The target is a DUF695 domain-containing protein from Planctomycetaceae, possibly a single domain of it. Its site offers two exposed strand edges, flanked by helices that mix hydrophobic and charged side chains.

Target sequence: MNPESTPDVLSFWLWFENNLSRLNNFEDHQAELLEELNERLQEVDEGLAFEISRLNSEGIRDLVFSADGMKETFPAVLALIESSPDLPEWTFTPFRQRVDVSEFGLRFGDRELRASDFYFWLQTEDGAIDLIVYVPGLTEENRDELMGAGFILLDMTLGEFDVTLNLRYIDFQPLPEDPEADDLLPLTELPREFDELFNALNEE

The starting design is an 81-residue minibinder: MYYFGKRGNILIVYLDPDDDDDFDDDSVVFFLIYIDEVARRFKTNLLIVFVPKELVEKLEEEMEEIEEELKEKGITVIFIF

This is the structural model for those sequences.
Amino acid sequence: MNPESTPDVLSFWLWFENNLSRLNNFEDHQAELLEELNERLQEVDEGLAFEISRLNSEGIRDLVFSADGMKETFPAVLALIESSPDLPEWTFTPFRQRVDVSEFGLRFGDRELRASDFYFWLQTEDGAIDLIVYVPGLTEENRDELMGAGFILLDMTLGEFDVTLNLRYIDFQPLPEDPEADDLLPLTELPREFDELFNALNEE
Amino acid sequence: MYYFGKRGNILIVYLDPDDDDDFDDDSVVFFLIYIDEVARRFKTNLLIVFVPKELVEKLEEEMEEIEEELKEKGITVIFIF
């Protein structure tokens, strides 16, 4: 890993520091700054994405650098973090982090779902972990949209790092009528079950 | 105020819990114009909108209107709250 050697990373941070006046007032310049952030990050690595928070209760804003689910982009995220300046109004976070999704709802058309209405199955094979997410009401017509929401829920549930690096395959399938009869678990239990399985694999 | 993220061709928008000071009758129109412009730049057909729970009941009609208007433009909306 060579976080300090890329001119594009240094150029990004120089731009960021030169534009702190606008960035610290993000809401007043939002459309311009979103476009500029995207353009500058694409120059570092075309796979980069980002999320920018509101100010927290201490007046600090978080900028999350995301690899957009692509492990090939992980070095760019790490390089940005390692070269990041210490700015009192900002935190810089690598990858989407786990959050508690147990109370999240999802509305799609006439449907309202909870994160706990999604189920999963974890399987090990050849030292790798595969995941199946079972999606309520999944059809061929809505597959792209619900898989999209499912990936966002996964990143929030398990964290982008583990979803991208430590799962070999991820599939989305329709939820069976009685998932508990098939020994499936609600998605909200995935972090615990994944951590247990992952730790067991690395114990040898 | 609207906070932005993305994943692949999915545009992610986070609504601000304090948005009720900025969210009036004209806000839906400005939101649609803003999202259409950003979505075109990111070539997205799917918008994920994170809605703080305290705003869900207040914005029920606006959320339905946003979903309908964006669907006519080929953009599917999913709300997470």
């Amino acid at each position: 890993m060579n976080p300090e050697s890329t001119p594009d990373v240094l150029s990004f941070w120089l731009w960021f520091e030169n534009n702190l006046s606008r960035l610290n007032n993000f809401e007043d310049h939002q459309a311009e700054l979103l476009e500029e952030l995207n353009e500058r990050l694409q120059e570092v690595d075309e796979g980069l994405a980002f999320e920018i928070s509101r100010l927290n209760s201490e007046g600090i804003r978080d900028l999350v650098f995301s690899a957009d689910g692509m492990k090939e982009t992980f070095p760019a995220v790490l390089a940005l973090i390692e070269s990041s300046p210490d700015l009192p109004e900002w935190t810089f976070t690598p990858f989407r982090q786990r959050v508690d999704v147990s109370e999240f709802g999802l509305r799609f058309g006439d449907r309202e779902l909870r994160a706990s209405d999604f189920y999963f199955w974890l399987q090990t094979e050849d030292g790798a972990i595969d995941l199946i997410v079972y999606v309520p009401g999944l059809t061929e017509e809505n597959r792209d949209e619900l898989m999209g929401a499912g990936f966002i829920l996964l990143d929030m549930t398990l964290g982008e790092f583990d979803v991208t690096l430590n799962l070999r395959y991820i599939d989305f399938q329709p939820l069976p009528e009685d998932p508990e009869a098939d020994d499936l678990l609600p998605l909200t239990e995935l972090p615990r079950e994944f951590d247990e399985l992952f730790n067991a694999l690395n114990e040898e | 105020m609207y906070y932005f993220g993305k994943r692949g061709n999915i545009l992610i928008v986070y609504l601000d819990p304090d948005d009720d000071d900025d969210f009036d009758d004209d806000s839906v129109v400005f939101f649609l114009i803003y999202i259409d412009e950003v979505a075109r730049r990111f070539k997205t057909n799917l918008l994920i909108v994170f809605v703080p729970k305290e705003l869900v009941e207040k914005l029920e009609e606006e959320m339905e209107e946003i979903e309908e208007e964006l669907k006519e433009k080929g953009i599917t909306v999913i709300f997470i709250f």

All structures here are computed, and each swap's effect is inferred from a model's assessment of the interface, not measured. Swapped residues belong to the binder, and the partners they contact to the target.

## Candidate 1

Tyr3Arg replaces a loop residue lying against Phe26, Glu27 and Ile52 to Arg54, while Asp16Glu lengthens a salt-bridge partner of Arg54. The pair loosens the predicted hold on the target, so the starting design remains the running best. Arg3 bridges to Glu51 but covers less surface, and Glu16 only grazes Arg54. Either loss could be responsible.

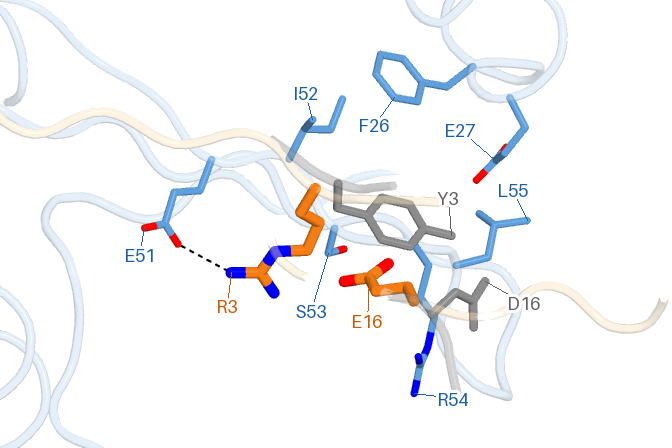
Tyr3Arg and Asp16Glu near target Glu27, Glu51 and Arg54, with old side chains gray, new ones orange and target residues blue. Dashes in these pictures mark polar contacts in a single prediction; the description keeps to bonds found in a majority of the models.

## Candidate 2

Glu60Arg and Glu67Lys reverse two charges on the third helix, where Glu60 pairs with Arg107 and Glu67 hydrogen-bonds to the Gly109 backbone. Affinity will probably decrease, and both are dropped. Lys67 finds Asp110, but Arg60 faces Arg107, and that repulsion may outweigh the new salt bridge.

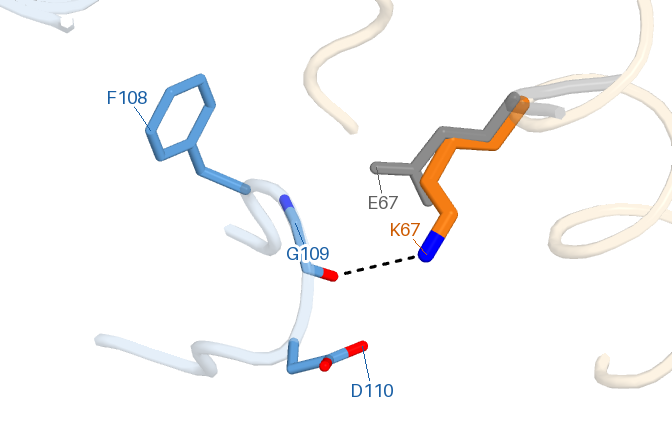
Glu67Lys beside target Phe108, Gly109 and Asp110.

## Candidate 3

Phe4His alters a first-strand residue that touches Leu34 and Phe50 and pairs backbones with Ile52. Ile80Val trims a contact with Phe104 and Leu106. Together they likely disfavor complex formation and are discarded. His4 makes no stable contact and Val80 reaches only Phe104, suggesting that these patches need more hydrophobic bulk.

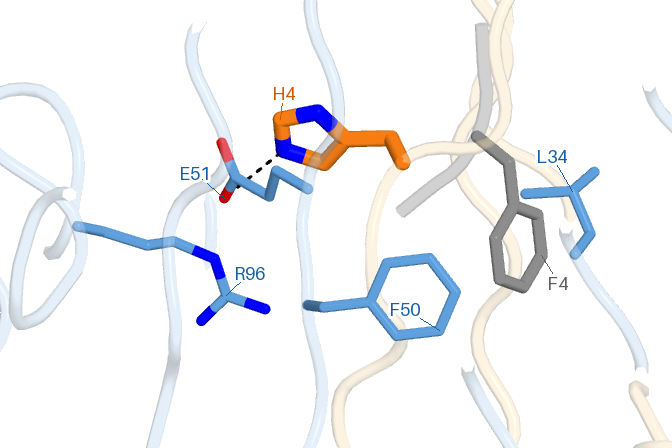
Phe4His near target Leu34 and Phe50.

## Candidate 4

Tyr3Arg returns, again removing the ring beside Phe26 and Glu27, now with Arg7Tyr. Arg7, on the first strand, touches Phe151 and Ile152 and bridges to Asp155, but lies near the like charge of Arg96. This variant is predicted to bind better and becomes the running best.

Tyr7 rests on Ala49, Glu51, Asp68 and Ile152 and hydrogen-bonds to Glu51, with which Arg3 forms a salt bridge. Binder Lys6 gains backbone pairing with target Phe50. A neutral ring plausibly suits the space beside Arg96, although neither swap is tested alone.

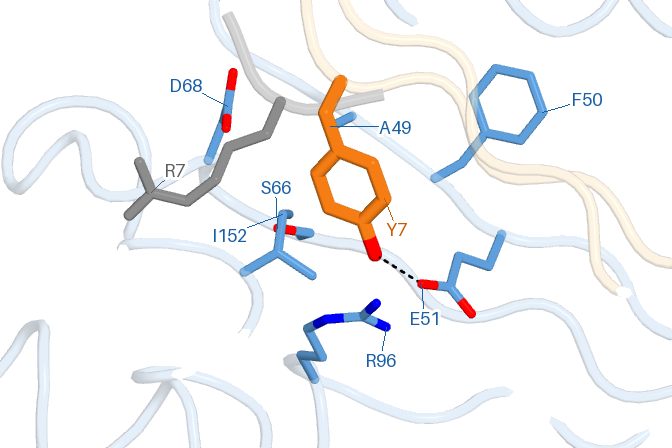
Arg7Tyr among target Ala49, Glu51, Asp68, Arg96 and Ile152.

## Candidate 5

Glu60Asp shortens the acid facing Arg107. Phe81Asn replaces the terminal ring, which lies over Gly105 to Arg107 and Glu112. Modelled binding moves upward, and both swaps carry forward. Asp60 keeps the salt bridge, Asn81 keeps only backbone pairing with Gly105, and binder Arg3 gains a bridge to target Asp62. The local contacts do not explain the gain.

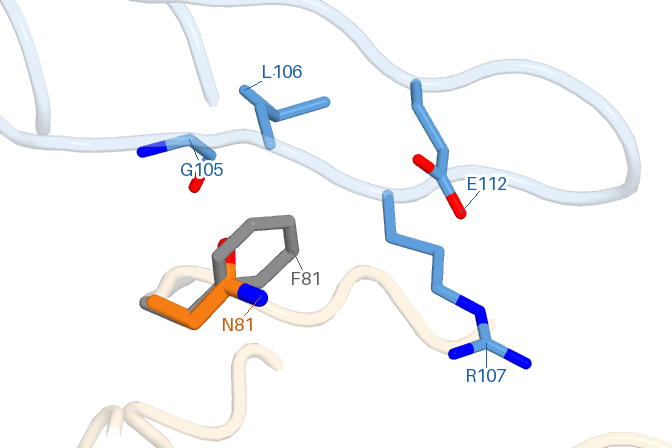
Phe81Asn beside target Gly105, Leu106, Arg107 and Glu112.

## Candidate 6

Tyr34His and Val38Tyr change second-helix contacts with Gln30 and Leu34, respectively. Phe50Val shrinks a ring touching Phe104 and Met156, and Glu67Leu removes the acid bonded to Gly109. The variant is expected to bind more weakly and is set aside. Tyr38 adds a hydrogen bond to Gln30, but the other three lose contact, as does binder Asp60 with target Arg107. The losses probably outweigh the addition.

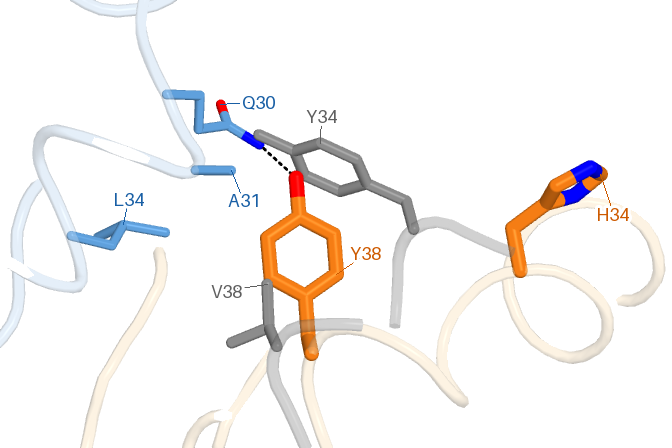
Val38Tyr and Tyr34His near target Gln30, Ala31 and Leu34.

## Candidate 7

Lys6Phe removes a hydrogen bond to Asn38, and Ile12Gln puts a polar group where the second strand meets Ile152. The predicted hold becomes far looser, so neither stays. Phe6 retains backbone pairing with Phe50 and adds Leu34, but Gln12 scarcely reaches the target, and binder Tyr14 loses target Glu51. Polarity looks mismatched at both positions.

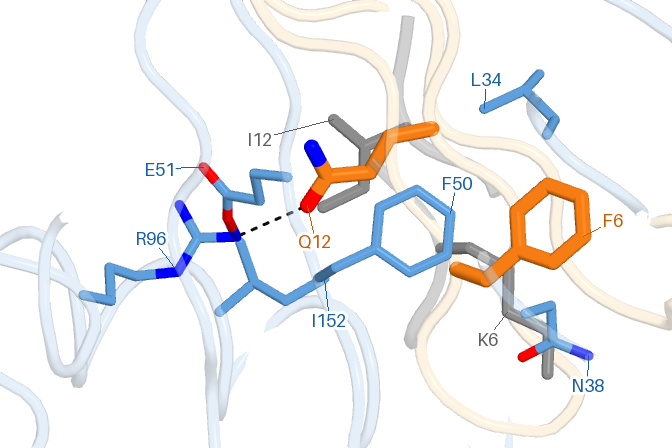
Lys6Phe and Ile12Gln near target Asn38, Phe50 and Ile152.

## Candidate 8

Ile12Ala cuts back the Ile152 contact, Asp16Trp replaces the partner of Arg54, Tyr34Leu changes the residue on Gln30, and Asn81Phe restores the ring by Gly105. Affinity will probably fall sharply, and the set is rejected. Leu34 keeps its contact and Phe81 recovers its earlier ones, but Ala12 loses touch and Trp16 cannot form a salt bridge. These last two are the likelier causes.

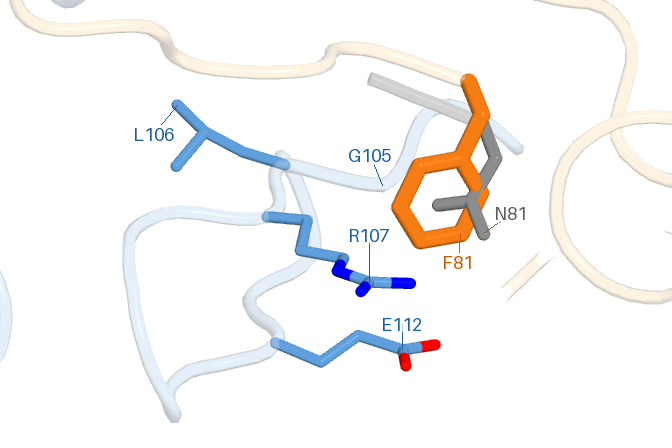
Asn81Phe alongside target Gly105, Leu106, Arg107 and Glu112.

## Candidate 9

Lys6Leu replaces the donor to Asn38, and Phe79Tyr adds a hydroxyl to a fourth-strand residue whose backbone pairs with Arg107. This likely disfavors the complex, and the running best stands. Both positions keep their backbone bonds, and Leu6 still touches Asn38 and Phe50. As with Phe6, the missing side-chain hydrogen bond is a plausible cost.

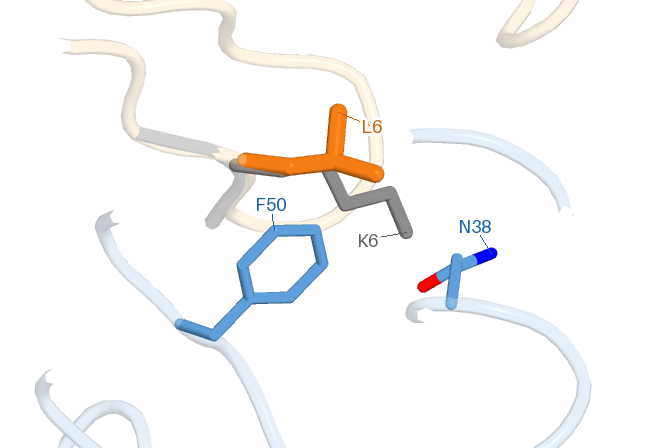
Lys6Leu beside target Asn38 and Phe50.

## Candidate 10

Arg3Lys changes the base bridging Glu51 and Asp62. Tyr7Arg removes a ring that now hydrogen-bonds to both Glu51 and Arg96. The variant is predicted to bind far worse and is not kept. Lys3 retains only the Glu51 bridge. Arg7 pairs with Asp68 and Asp155 but again crowds Arg96 with like charge, so its salt bridges seem a poor substitute for tyrosine's fit.

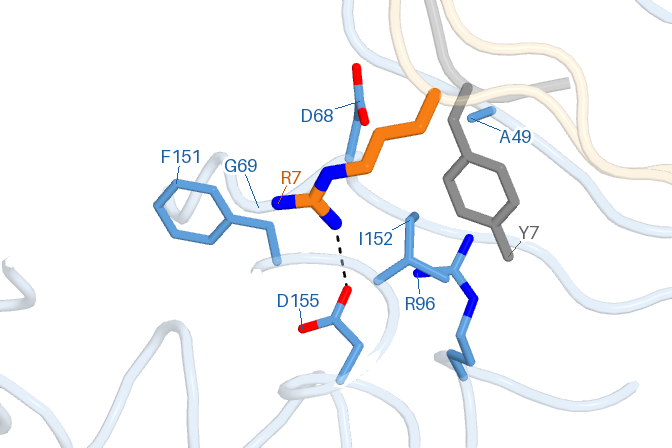
Tyr7Arg among target Asp68, Arg96, Ile152 and Asp155.

## Candidate 11

Tyr7Met replaces the same ring between Glu51 and Arg96, while Arg41Tyr removes a second-helix salt bridge to Glu35. Modelled binding moves steeply downward, and both are dropped. Met7 touches only Asp68 and Ile152, and Tyr41 bonds to the Glu35 backbone instead. Methionine is neutral, so avoiding repulsion at position 7 may not suffice, though the lost bridge could also matter.

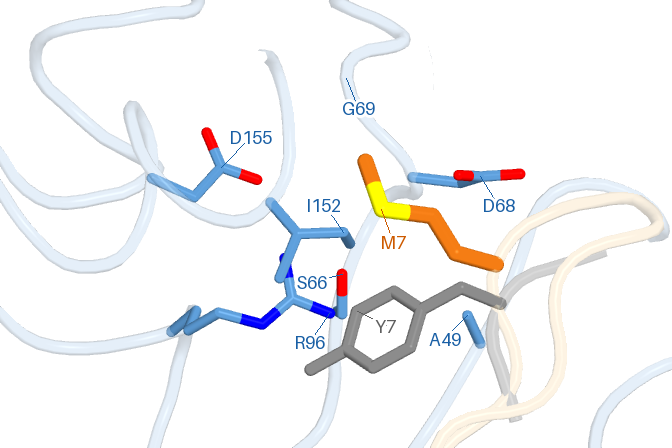
Tyr7Met near target Asp68, Arg96 and Ile152.

## Candidate 12

Phe4Tyr adds a hydroxyl to the ring on Leu34, and Phe42Met replaces a ring against Leu34, Glu35 and Asn38. The variant is expected to bind more weakly, leaving the running best unchanged. Tyr4 gains Phe26 and a hydrogen bond to Gln30, and Met42 keeps the same partners. Binder Tyr34 and Ile48 lose target Gln30 and Ile152, respectively, but the contacts give no clear explanation.

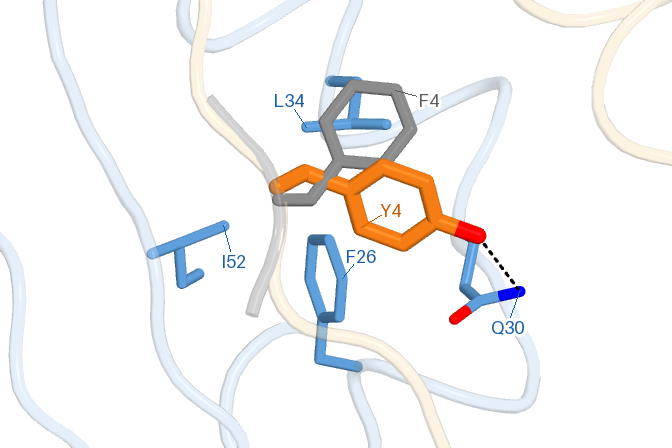
Phe4Tyr near target Phe26, Gln30, Leu34 and Ile52.

## Candidate 13

Met1Ile changes a residue that only brushes the target, and Tyr7Arg again removes the ring bonded to Glu51 and Arg96. Lys53Asn alters the partner of Glu103, and Phe79Met the residue paired with Arg107. The predicted hold is much looser, and all four are discarded. Met79 keeps its pairing, but Ile1 and Asn53 make no stable contact and Arg7 touches only Asp68. Losing Tyr7 is again a likely contributor.

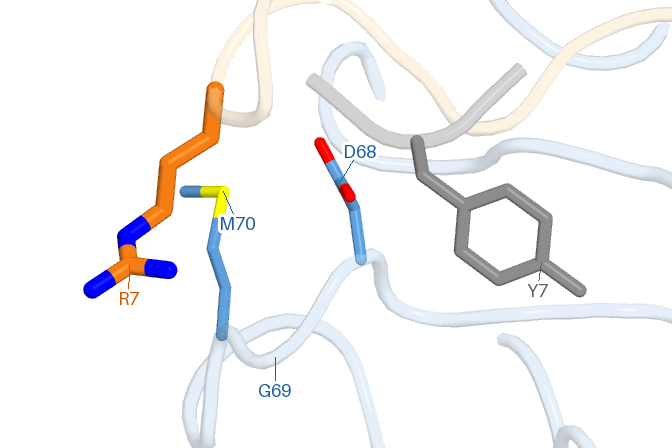
Tyr7Arg near target Asp68, Gly69 and Met70, with the old binder overlaid on the new pose.

## Candidate 14

Asp16Glu lengthens the acid on Arg54, and Tyr34Phe takes the hydroxyl off the ring on Gln30. Lys71Ala changes a residue without target contact, and Thr76Ser trims one touching Phe108 and hydrogen-bonded to Glu145. Affinity will probably increase, making this the running best.

Glu16 now lies against Arg54 while keeping the salt bridge, unlike in candidate 1. Phe34 keeps Gln30, Ser76 keeps Glu145, and Ala71 stays clear. Binder Met1 settles onto target Phe26, Glu27 and Gln30. The added packing may help, but no single swap can be credited.

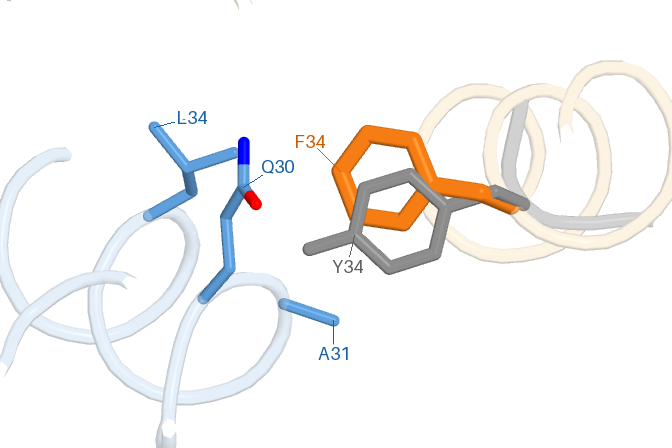
Tyr34Phe beside target Gln30, Ala31 and Leu34.

## Candidate 15

Arg3His replaces the salt-bridge partner of Glu51, and Val77Phe enlarges a residue that skims Arg107 and Phe108. The pair likely disfavors complex formation and is not retained. His3 offers Glu51 only a hydrogen bond, presumably a weaker link, while Phe77 still barely reaches the target.

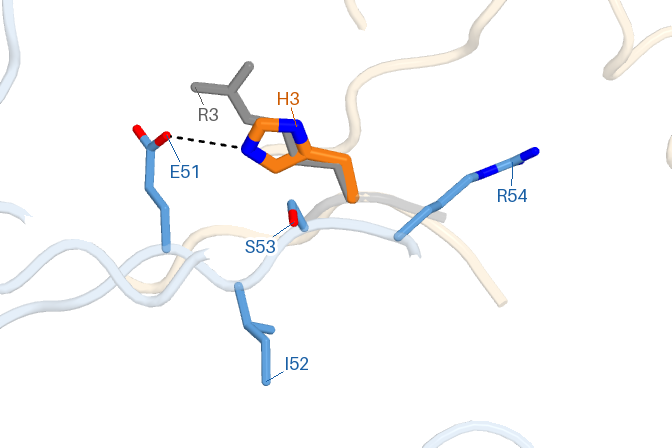
Arg3His near target Glu51, Ile52 and Ser53.

## Candidate 16

Ile10Trp enlarges the residue against Gly148, and Ile78Arg puts a charge against Leu106, Phe108, Glu145 and Ala149. The variant is predicted to bind far worse, so the running best stands. Trp10 has no stable contact, and Arg78 only grazes Glu145. This largely nonpolar surface probably accommodates neither the bulk nor the charge.

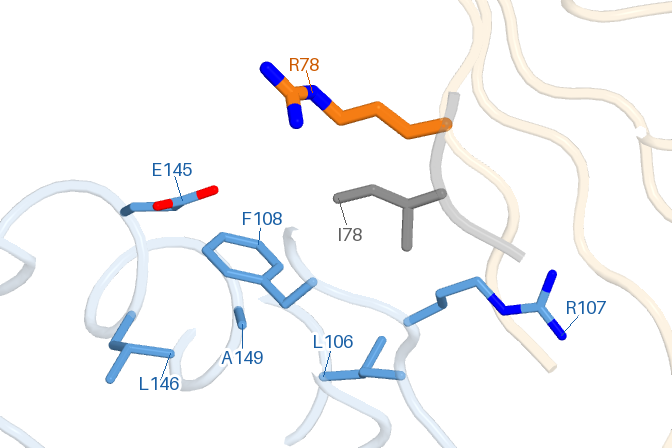
Ile78Arg near target Leu106, Phe108, Glu145 and Ala149.

## What the predictions favor

The overall best is candidate 14, with a confidently modelled interface and far better predicted binding than the start. It carries Tyr3Arg, Arg7Tyr, Asp16Glu, Tyr34Phe, Glu60Asp, Lys71Ala, Thr76Ser and Phe81Asn.

Final sequence: MYRFGKYGNILIVYLEPDDDDDFDDDSVVFFLIFIDEVARRFKTNLLIVFVPKELVEKLDEEMEEIEEELAEKGISVIFIN

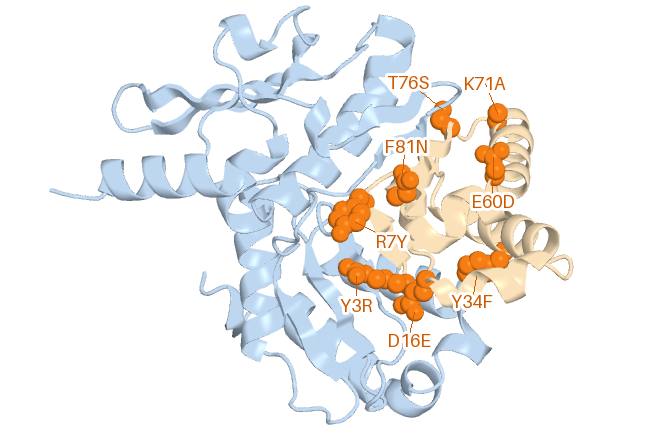
The final complex, with the target pale blue, the binder pale orange and side chains that differ from the start as orange spheres.

The predictions favor backbone pairing at both target strand edges: binder positions 4 and 6 with Ile52 and Phe50, and 79 and 81 with Arg107 and Gly105. Position 7 suits tyrosine, which hydrogen-bonds to both Glu51 and Arg96. Every candidate that replaces it is predicted to bind far worse, although each includes other swaps.

The favored hydrophobic side chains are the binder's Phe4 and Phe42 on target Leu34, Phe50 on Phe104 and Met156, and isoleucines at 10, 12 and 78 against Gly148, Ile152 and the Leu106–Phe108 patch. Around them, the model prefers binder Arg3 facing Glu51, Lys6 bonding to Asn38, Arg41 facing Glu35, and acids at 16 and 60 facing Arg54 and Arg107.

Since no swap is tested alone, the cautions are inferences: avoid positive charge beside target Arg96 or Arg107, polar or undersized side chains on the hydrophobic patches, and extra bulk against Gly148.